Designing an antibody Fv against a BrnT family toxin

This site on a BrnT family toxin from Pseudomonadota poses a mixed chemical problem. Aromatic and proline rings lie beside acidic loops, arginines and exposed backbone, so a binder has to cover nonpolar surface while compensating any polar groups it takes out of water.

Target sequence: MKITSHPAKRQATLDNRGLDLDVDGAEAFAGRTLTLADDRHDYGEPRFQTYGFVRGRLVMVVWTPRGEARHVISMRHCHDKEARKVLPYLA

Starting Fv: VH: QVQLVQSGAEVKKPGASVKVSCKASGYTFTKYSIHWVRQAPGQGLEWMGRIVPKDGDTKYAPRLQDRVTMTRDTSTSTVYMELSSLRSEDTAVYYCARNLRMSPAYWGQGTTVTVSS VL: DVVMTQSPLSLPVTLGQPASISCKSSQSFADSPIKRLINWFQQRPGQSPRRLIYEDSKRDSGVPDRFSGSGSGTDFTLKISRVEAEDVGVYYCMQILDFPYTFGQGTRLEIK

The two are predicted to dock like this:
């Protein structure tokens, strides 16, 4: 699976959250996941939210398809309340 | 009752520009992207690009990127598509279409643009 | 660019008989975890295009249930279970897997 991201966003997310959109995104997609369509807004492109694990912690990854690649837009850790709601549905 | 009403037909000479308008009504203008799609006579559909009216973000087909500009005016709920350096191959019906569920769901009536020398 | 190849390009059909239109992509959709990247449109003579199918298989409002969409990977199909006279027109698939978004070449459906 090919992962891409915007370089400035990748660096900012690493600096501010300790998450690497490319390296940690690949880990999050590789294990147990739950993926939902991201219909919160019309972003002008299809967007998805994927919950997965990075270093044993649950993250939520926002991404868009770019051909056979996944272009990662953002990533964050999930707080406990969100994690409890989502964990039963990861496969 | 989403409606997209486009400006009238245009006849242009090669090298000129055309600016087609698409006035939206029946929904919150800033919530949905607008696509532009054209169709040359007897030909299929060609996606030209789309604009997100909330912030004016645009994405253009690479074949047209040098010549196409899409803008919007939120005060009039109108999007515009401008195509410059017109050629005879640009003769087509130009459609605007509002996005819903990641595809062009509501289409304008079309605007015929004829480019002839 | 993702190229969408439709077949057949011309489809004469007897009233009441089924019709099937194929759309094949140059890139695989298999890595998409949610089926929502293929759309189908109908264009009747002299009219604007009309969306029939969105999100691979969901019928748009007012679209008769004789229309259905299916497929995965690179191969997608629009089926009409029983063709009616009002179905005459050109049918297009459209992908939103990658920019630029692209349509198939169109399939002209006609009554024999």

All structures and binding effects here come from computation, not measurement. HC and LC mark the binder's heavy and light chains, unprefixed residues belong to the target, and numbering is sequential along each chain.

In the starting model, HC S33 and HC N99 hydrogen-bond to D42, HC R50 to the backbone of G44, and HC R101 pairs with D39. HC M102 and LC I96 meet P46. CDR-L1 lies over the strands around F48 and W63, and CDR-L3 meets the turn at G67. Each swap is made on the best design so far, the baseline.

Trial 1 examines LC F99W, at a CDR-L3 phenylalanine that rests against E45. Predicted binding is diminished, and the baseline stays. The variant cannot be placed reliably on the target, so it is only a guess that the larger indole fits poorly.

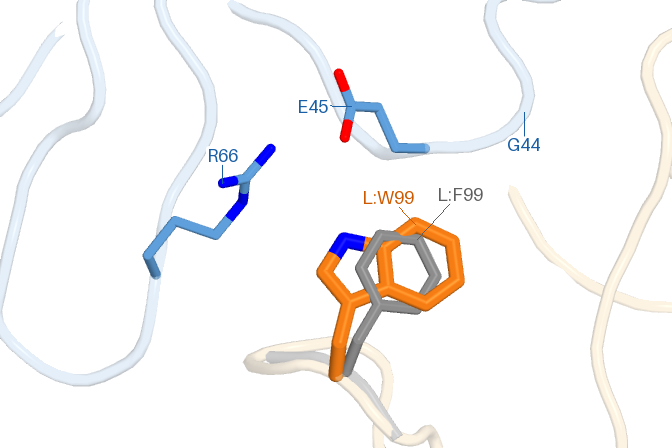
LC F99W, with the old side chain in gray, the new one in orange, and target G44, E45 and R66 in blue. In every panel, a dashed line is a polar contact in that particular model; the discussion ignores those that don't recur across predictions.

Trial 2 is LC L97H. This CDR-L3 leucine lies against G67, and their backbones share a hydrogen bond. The swap leaves the modelled hold on the target far looser and is dropped. No dependable pose emerges, but a rigid, polar ring may be a poor substitute for leucine so close to the turn.

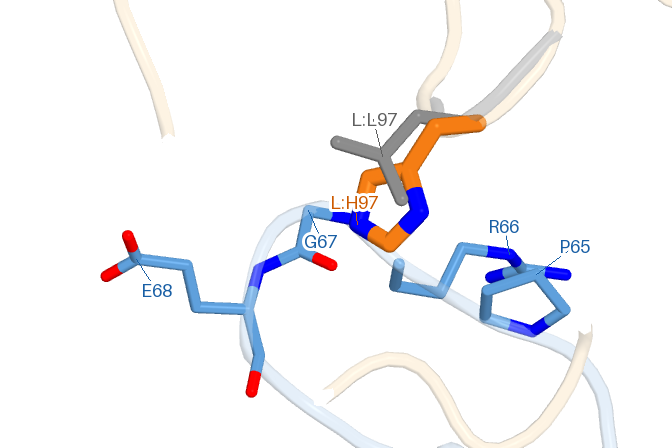
LC L97H laid onto the earlier design's pose, with target P65, R66, G67 and E68.

In trial 3, LC D98Y replaces the neighbouring aspartate, which contacts R66 and G67 and hydrogen-bonds to the G67 backbone. The variant is predicted to be far less able to bind, so the aspartate stays. Its placement is uncertain, though tyrosine probably cannot reproduce a short carboxylate's bond to the turn.

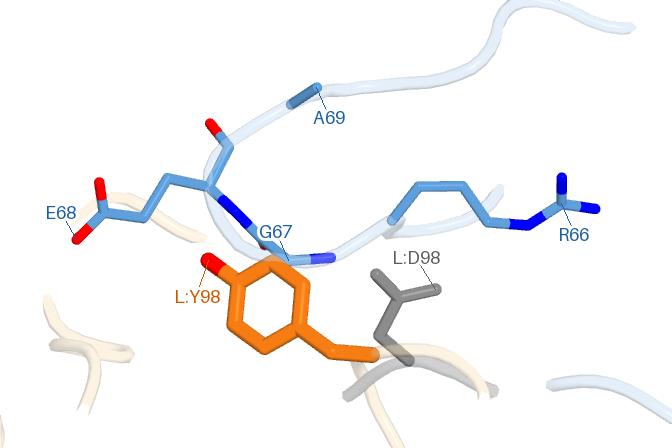
LC D98Y laid onto the earlier design's pose, with target R66, G67, E68 and A69.

Trial 4, LC L97E, returns to the leucine against G67. Computed affinity stands far below the baseline's, and the swap is discarded. There is no trustworthy pose to inspect; I suspect a cost for removing water from a carboxylate near backbone carbonyls and E68.

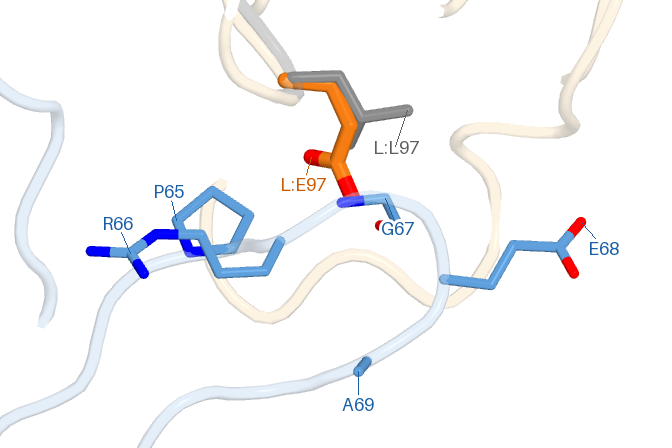
LC L97E laid onto the earlier design's pose, with target residues P65 through A69.

Trial 5 examines LC D56L, at a CDR-L2 aspartate with no steady target contact. Predicted binding is enhanced, and this becomes the baseline. The leucine makes no steady contact either, but CDR-L1 engages differently. LC I34 gains packing against W63 and P65, and LC Q27 bonds to the E68 backbone, while LC D31 loses its backbone hydrogen bond to R70 and LC R36 eases off A37. The effect looks indirect, and the contacts do not reveal its cause.

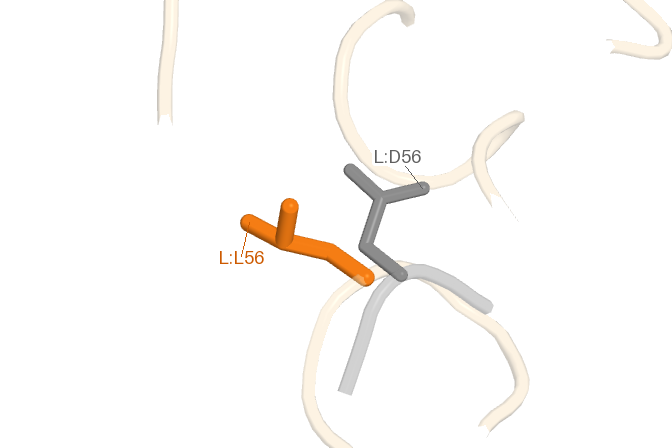
LC D56L, with no target residue close enough to draw.

Trial 6 is LC R36L, at a CDR-L1 arginine that now only grazes A37. The swap leaves the modelled hold about as it was and is not kept. Leucine finds no steady partner, and the bond from LC Q27 to E68 disappears, suggesting that neither that bond nor the arginine contributes much.

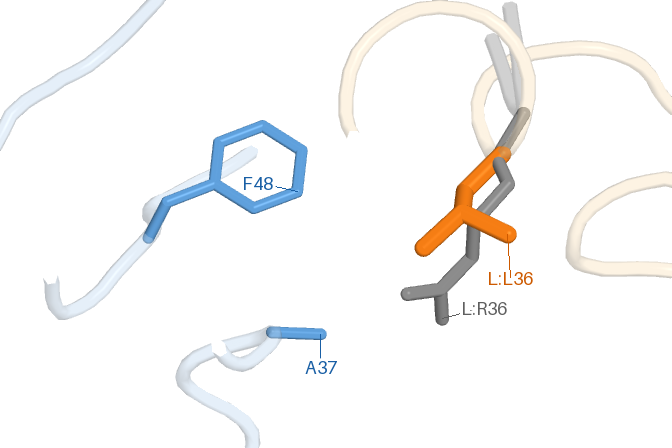
LC R36L, with target A37 and F48.

In trial 7, LC D31N alters a CDR-L1 aspartate that forms a salt bridge with R70 in this baseline. The variant is expected to be less able to bind and is set aside. Asparagine hardly reaches R70, LC S28 loses its backbone hydrogen bond to E68, and LC I34 leaves P65. Since the amide is about the size of the carboxylate, the missing charge is the likely cause.

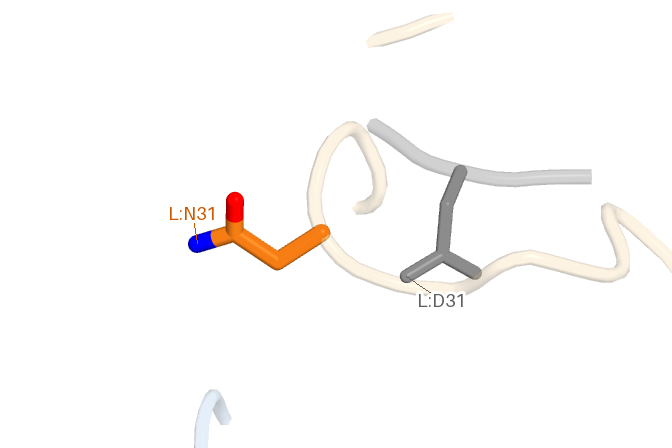
LC D31N, with the old binder laid onto the new pose and no target residue near enough to draw.

Trial 8 makes LC L97E on the current baseline, where the leucine touches both P65 and G67. Predicted affinity stands far below the baseline's, so leucine remains. Again no reliable pose forms. Taken with the histidine result, this suggests that the position needs nonpolar packing.

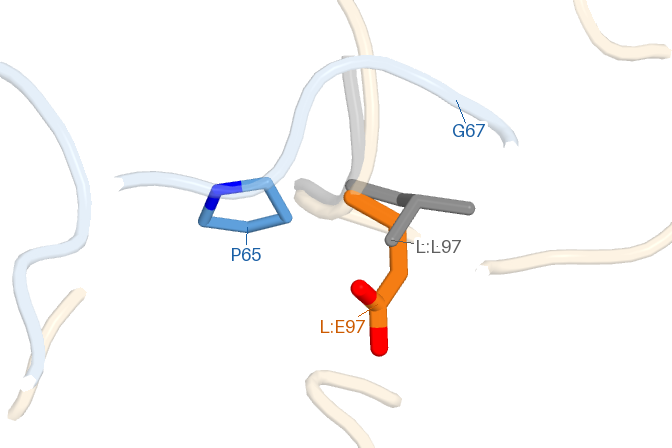
LC L97E, with target P65 and G67.

Trial 9 examines LC P33R, at a CDR-L1 proline seated on T35, F48 and W63. Computed binding is greatly diminished, and the swap is rejected. Arginine keeps T35 but gives up the aromatic rings and brings its positive charge near R70. Elsewhere, LC E55 approaches the like-charged D39 and LC I34 loses P65. Repulsion and lost packing probably outweigh the new contacts of HC R101 with D39 and HC M102 with F48.

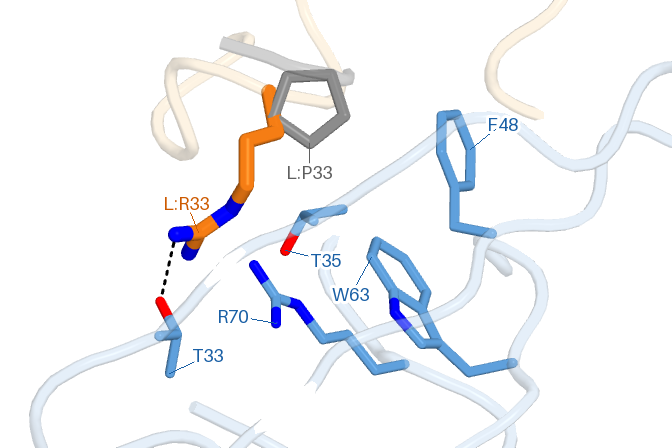
LC P33R, with target T33, T35, F48, W63 and R70.

Trial 10, LC Y101F, removes the hydroxyl from a CDR-L3 tyrosine that brushes G44, E45 and P46. It leaves the predicted hold essentially unchanged, and the baseline stands. Phenylalanine skims only P46, and LC L97 regains its backbone bond with G67. The hydroxyl appears dispensable.

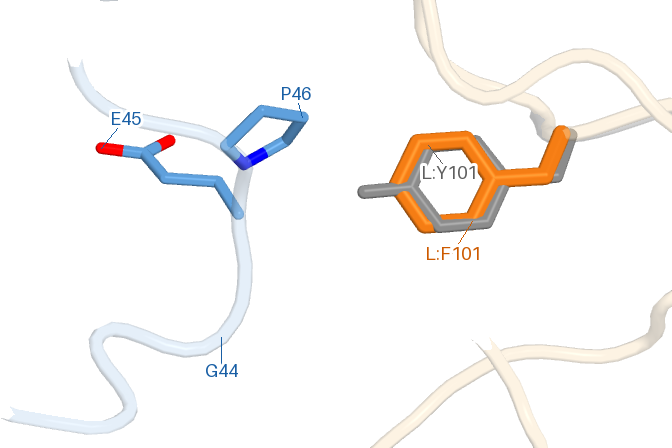
LC Y101F, with target G44, E45 and P46.

In trial 11, LC D31E lengthens the acid paired with R70. The variant is modelled as about equally able to bind and is not carried forward. Glutamate preserves the salt bridge. Set beside the asparagine result, this argues that charge matters more here than exact length.

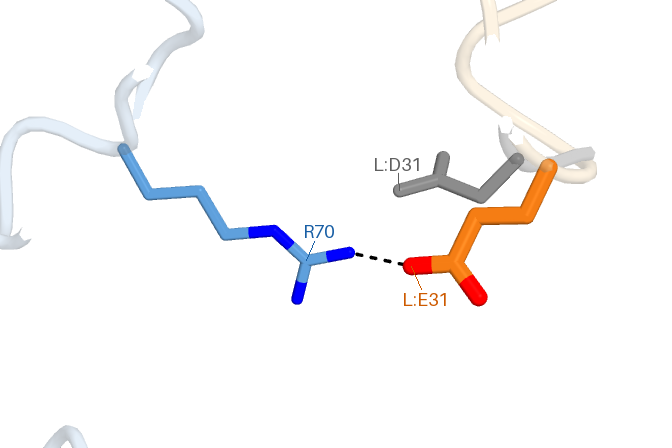
LC D31E, with target R70.

Trial 12 is LC P33L, at the proline on T35, F48 and W63. Expected affinity stands roughly level with the baseline's, and proline is retained. Leucine covers T35 and F48 without W63, and the backbone bond between LC L97 and G67 returns. The ring itself seems unnecessary, which points to charge or length as arginine's problem.

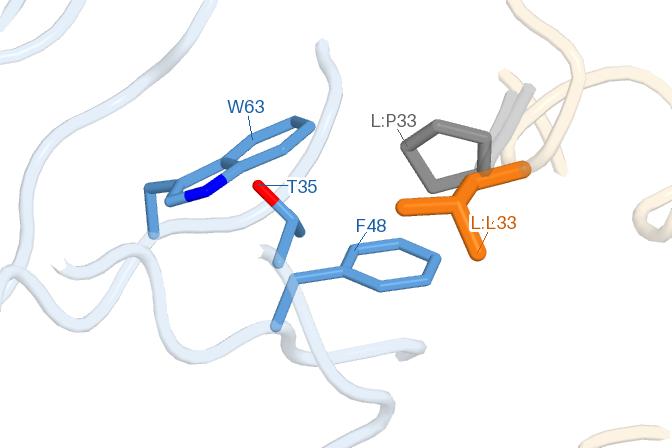
LC P33L, with target T35, F48 and W63.

Trial 13 examines LC I34K, at the CDR-L1 isoleucine lying against W63 and P65. Predicted binding is enhanced, and the variant becomes the baseline. Lysine still leans on W63 and now hydrogen-bonds to the backbone of G67, E68 and A69. LC L97 recovers its backbone bond with G67 but leaves P65, and LC Q27 releases E68. The gain plausibly comes from lysine's dual character: its methylenes cover the indole while its ammonium group donates to the turn's carbonyls.

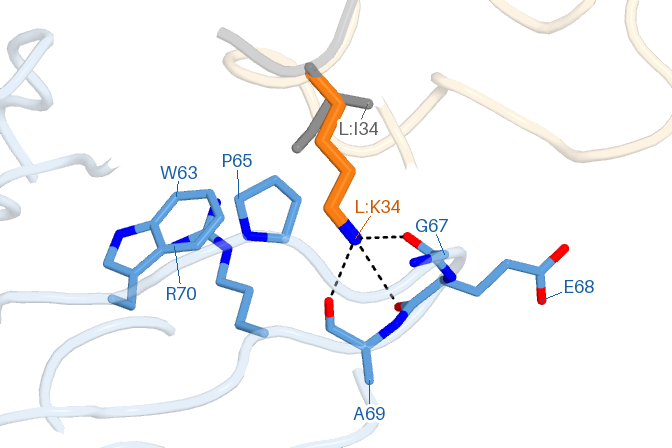
LC I34K, with target W63, P65, G67, E68, A69 and R70.

Trial 14 is HC N99H, at the CDR-H3 asparagine that hydrogen-bonds to D42. The swap leaves the computed hold much as it was and is not adopted. Histidine makes only glancing contact with D42, while HC M102 picks up F48. Either the lost bond is worth little or the new packing offsets it.

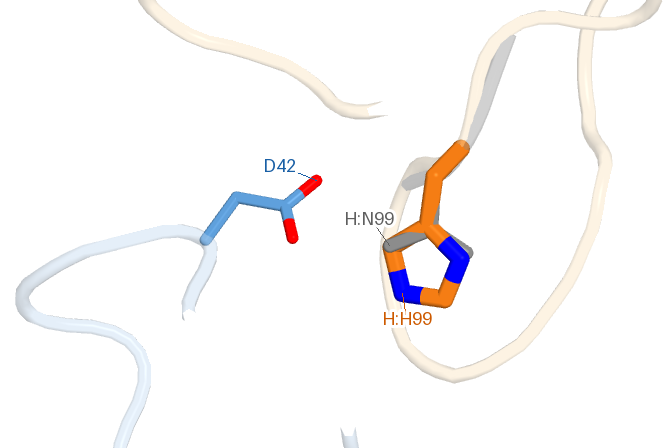
HC N99H, with target D42.

In trial 15, LC L37F enlarges a CDR-L1 leucine nestled among P46, F48 and P65. The variant is predicted to be far less able to bind, and leucine stays. Phenylalanine touches the same residues, but LC K34 loses W63 and its bonds to G67 and A69. The extra bulk probably pries the lysine away from the turn.

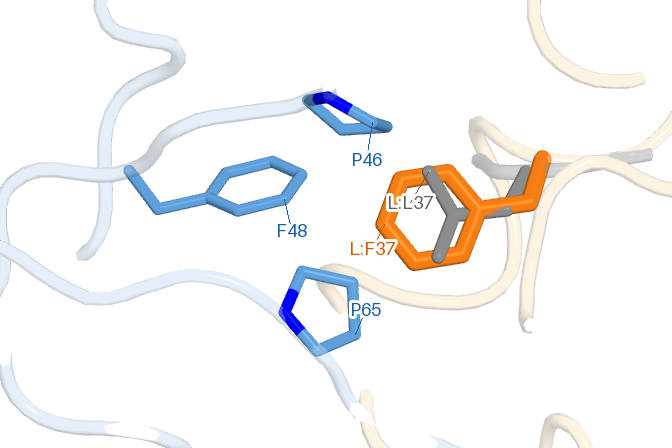
LC L37F, with target P46, F48 and P65.

The best design overall carries LC D56L and LC I34K. It is predicted to bind far better than the start, with moderate confidence in the modelled interface.

Final Fv: VH: QVQLVQSGAEVKKPGASVKVSCKASGYTFTKYSIHWVRQAPGQGLEWMGRIVPKDGDTKYAPRLQDRVTMTRDTSTSTVYMELSSLRSEDTAVYYCARNLRMSPAYWGQGTTVTVSS VL: DVVMTQSPLSLPVTLGQPASISCKSSQSFADSPKKRLINWFQQRPGQSPRRLIYELSKRDSGVPDRFSGSGSGTDFTLKISRVEAEDVGVYYCMQILDFPYTFGQGTRLEIK

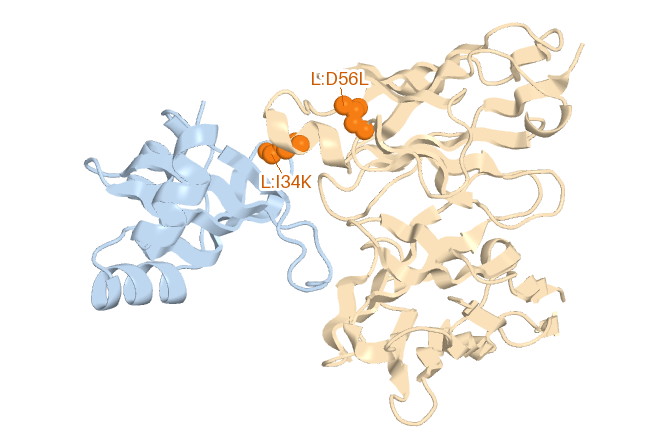
The final complex, with the target in pale blue, the binder in pale orange, and the side chains from LC D56L and LC I34K as orange spheres.

The predictions favor a binder that covers the target's nonpolar patch and satisfies the backbone of the adjoining turn. That means lysine at LC 34 to reach from W63 to the turn, proline or leucine at LC 33, leucine at LC 37 and LC 97, aspartate at LC 98 for the G67 backbone, and either acid at LC 31 for R70. Away from the contact surface, leucine is preferred to aspartate at LC 56, for unclear reasons. HC S33, HC R50 and HC N99 hold the loop at D42 and G44, and HC M102 and LC I96 cover P46, although of these only HC 99 is tested, and it tolerates histidine.

The same predictions argue against neutralizing LC 31, placing arginine near R70 from LC 33, putting polar or charged side chains at LC 97, and adding aromatic bulk at LC 37, LC 98 or LC 99.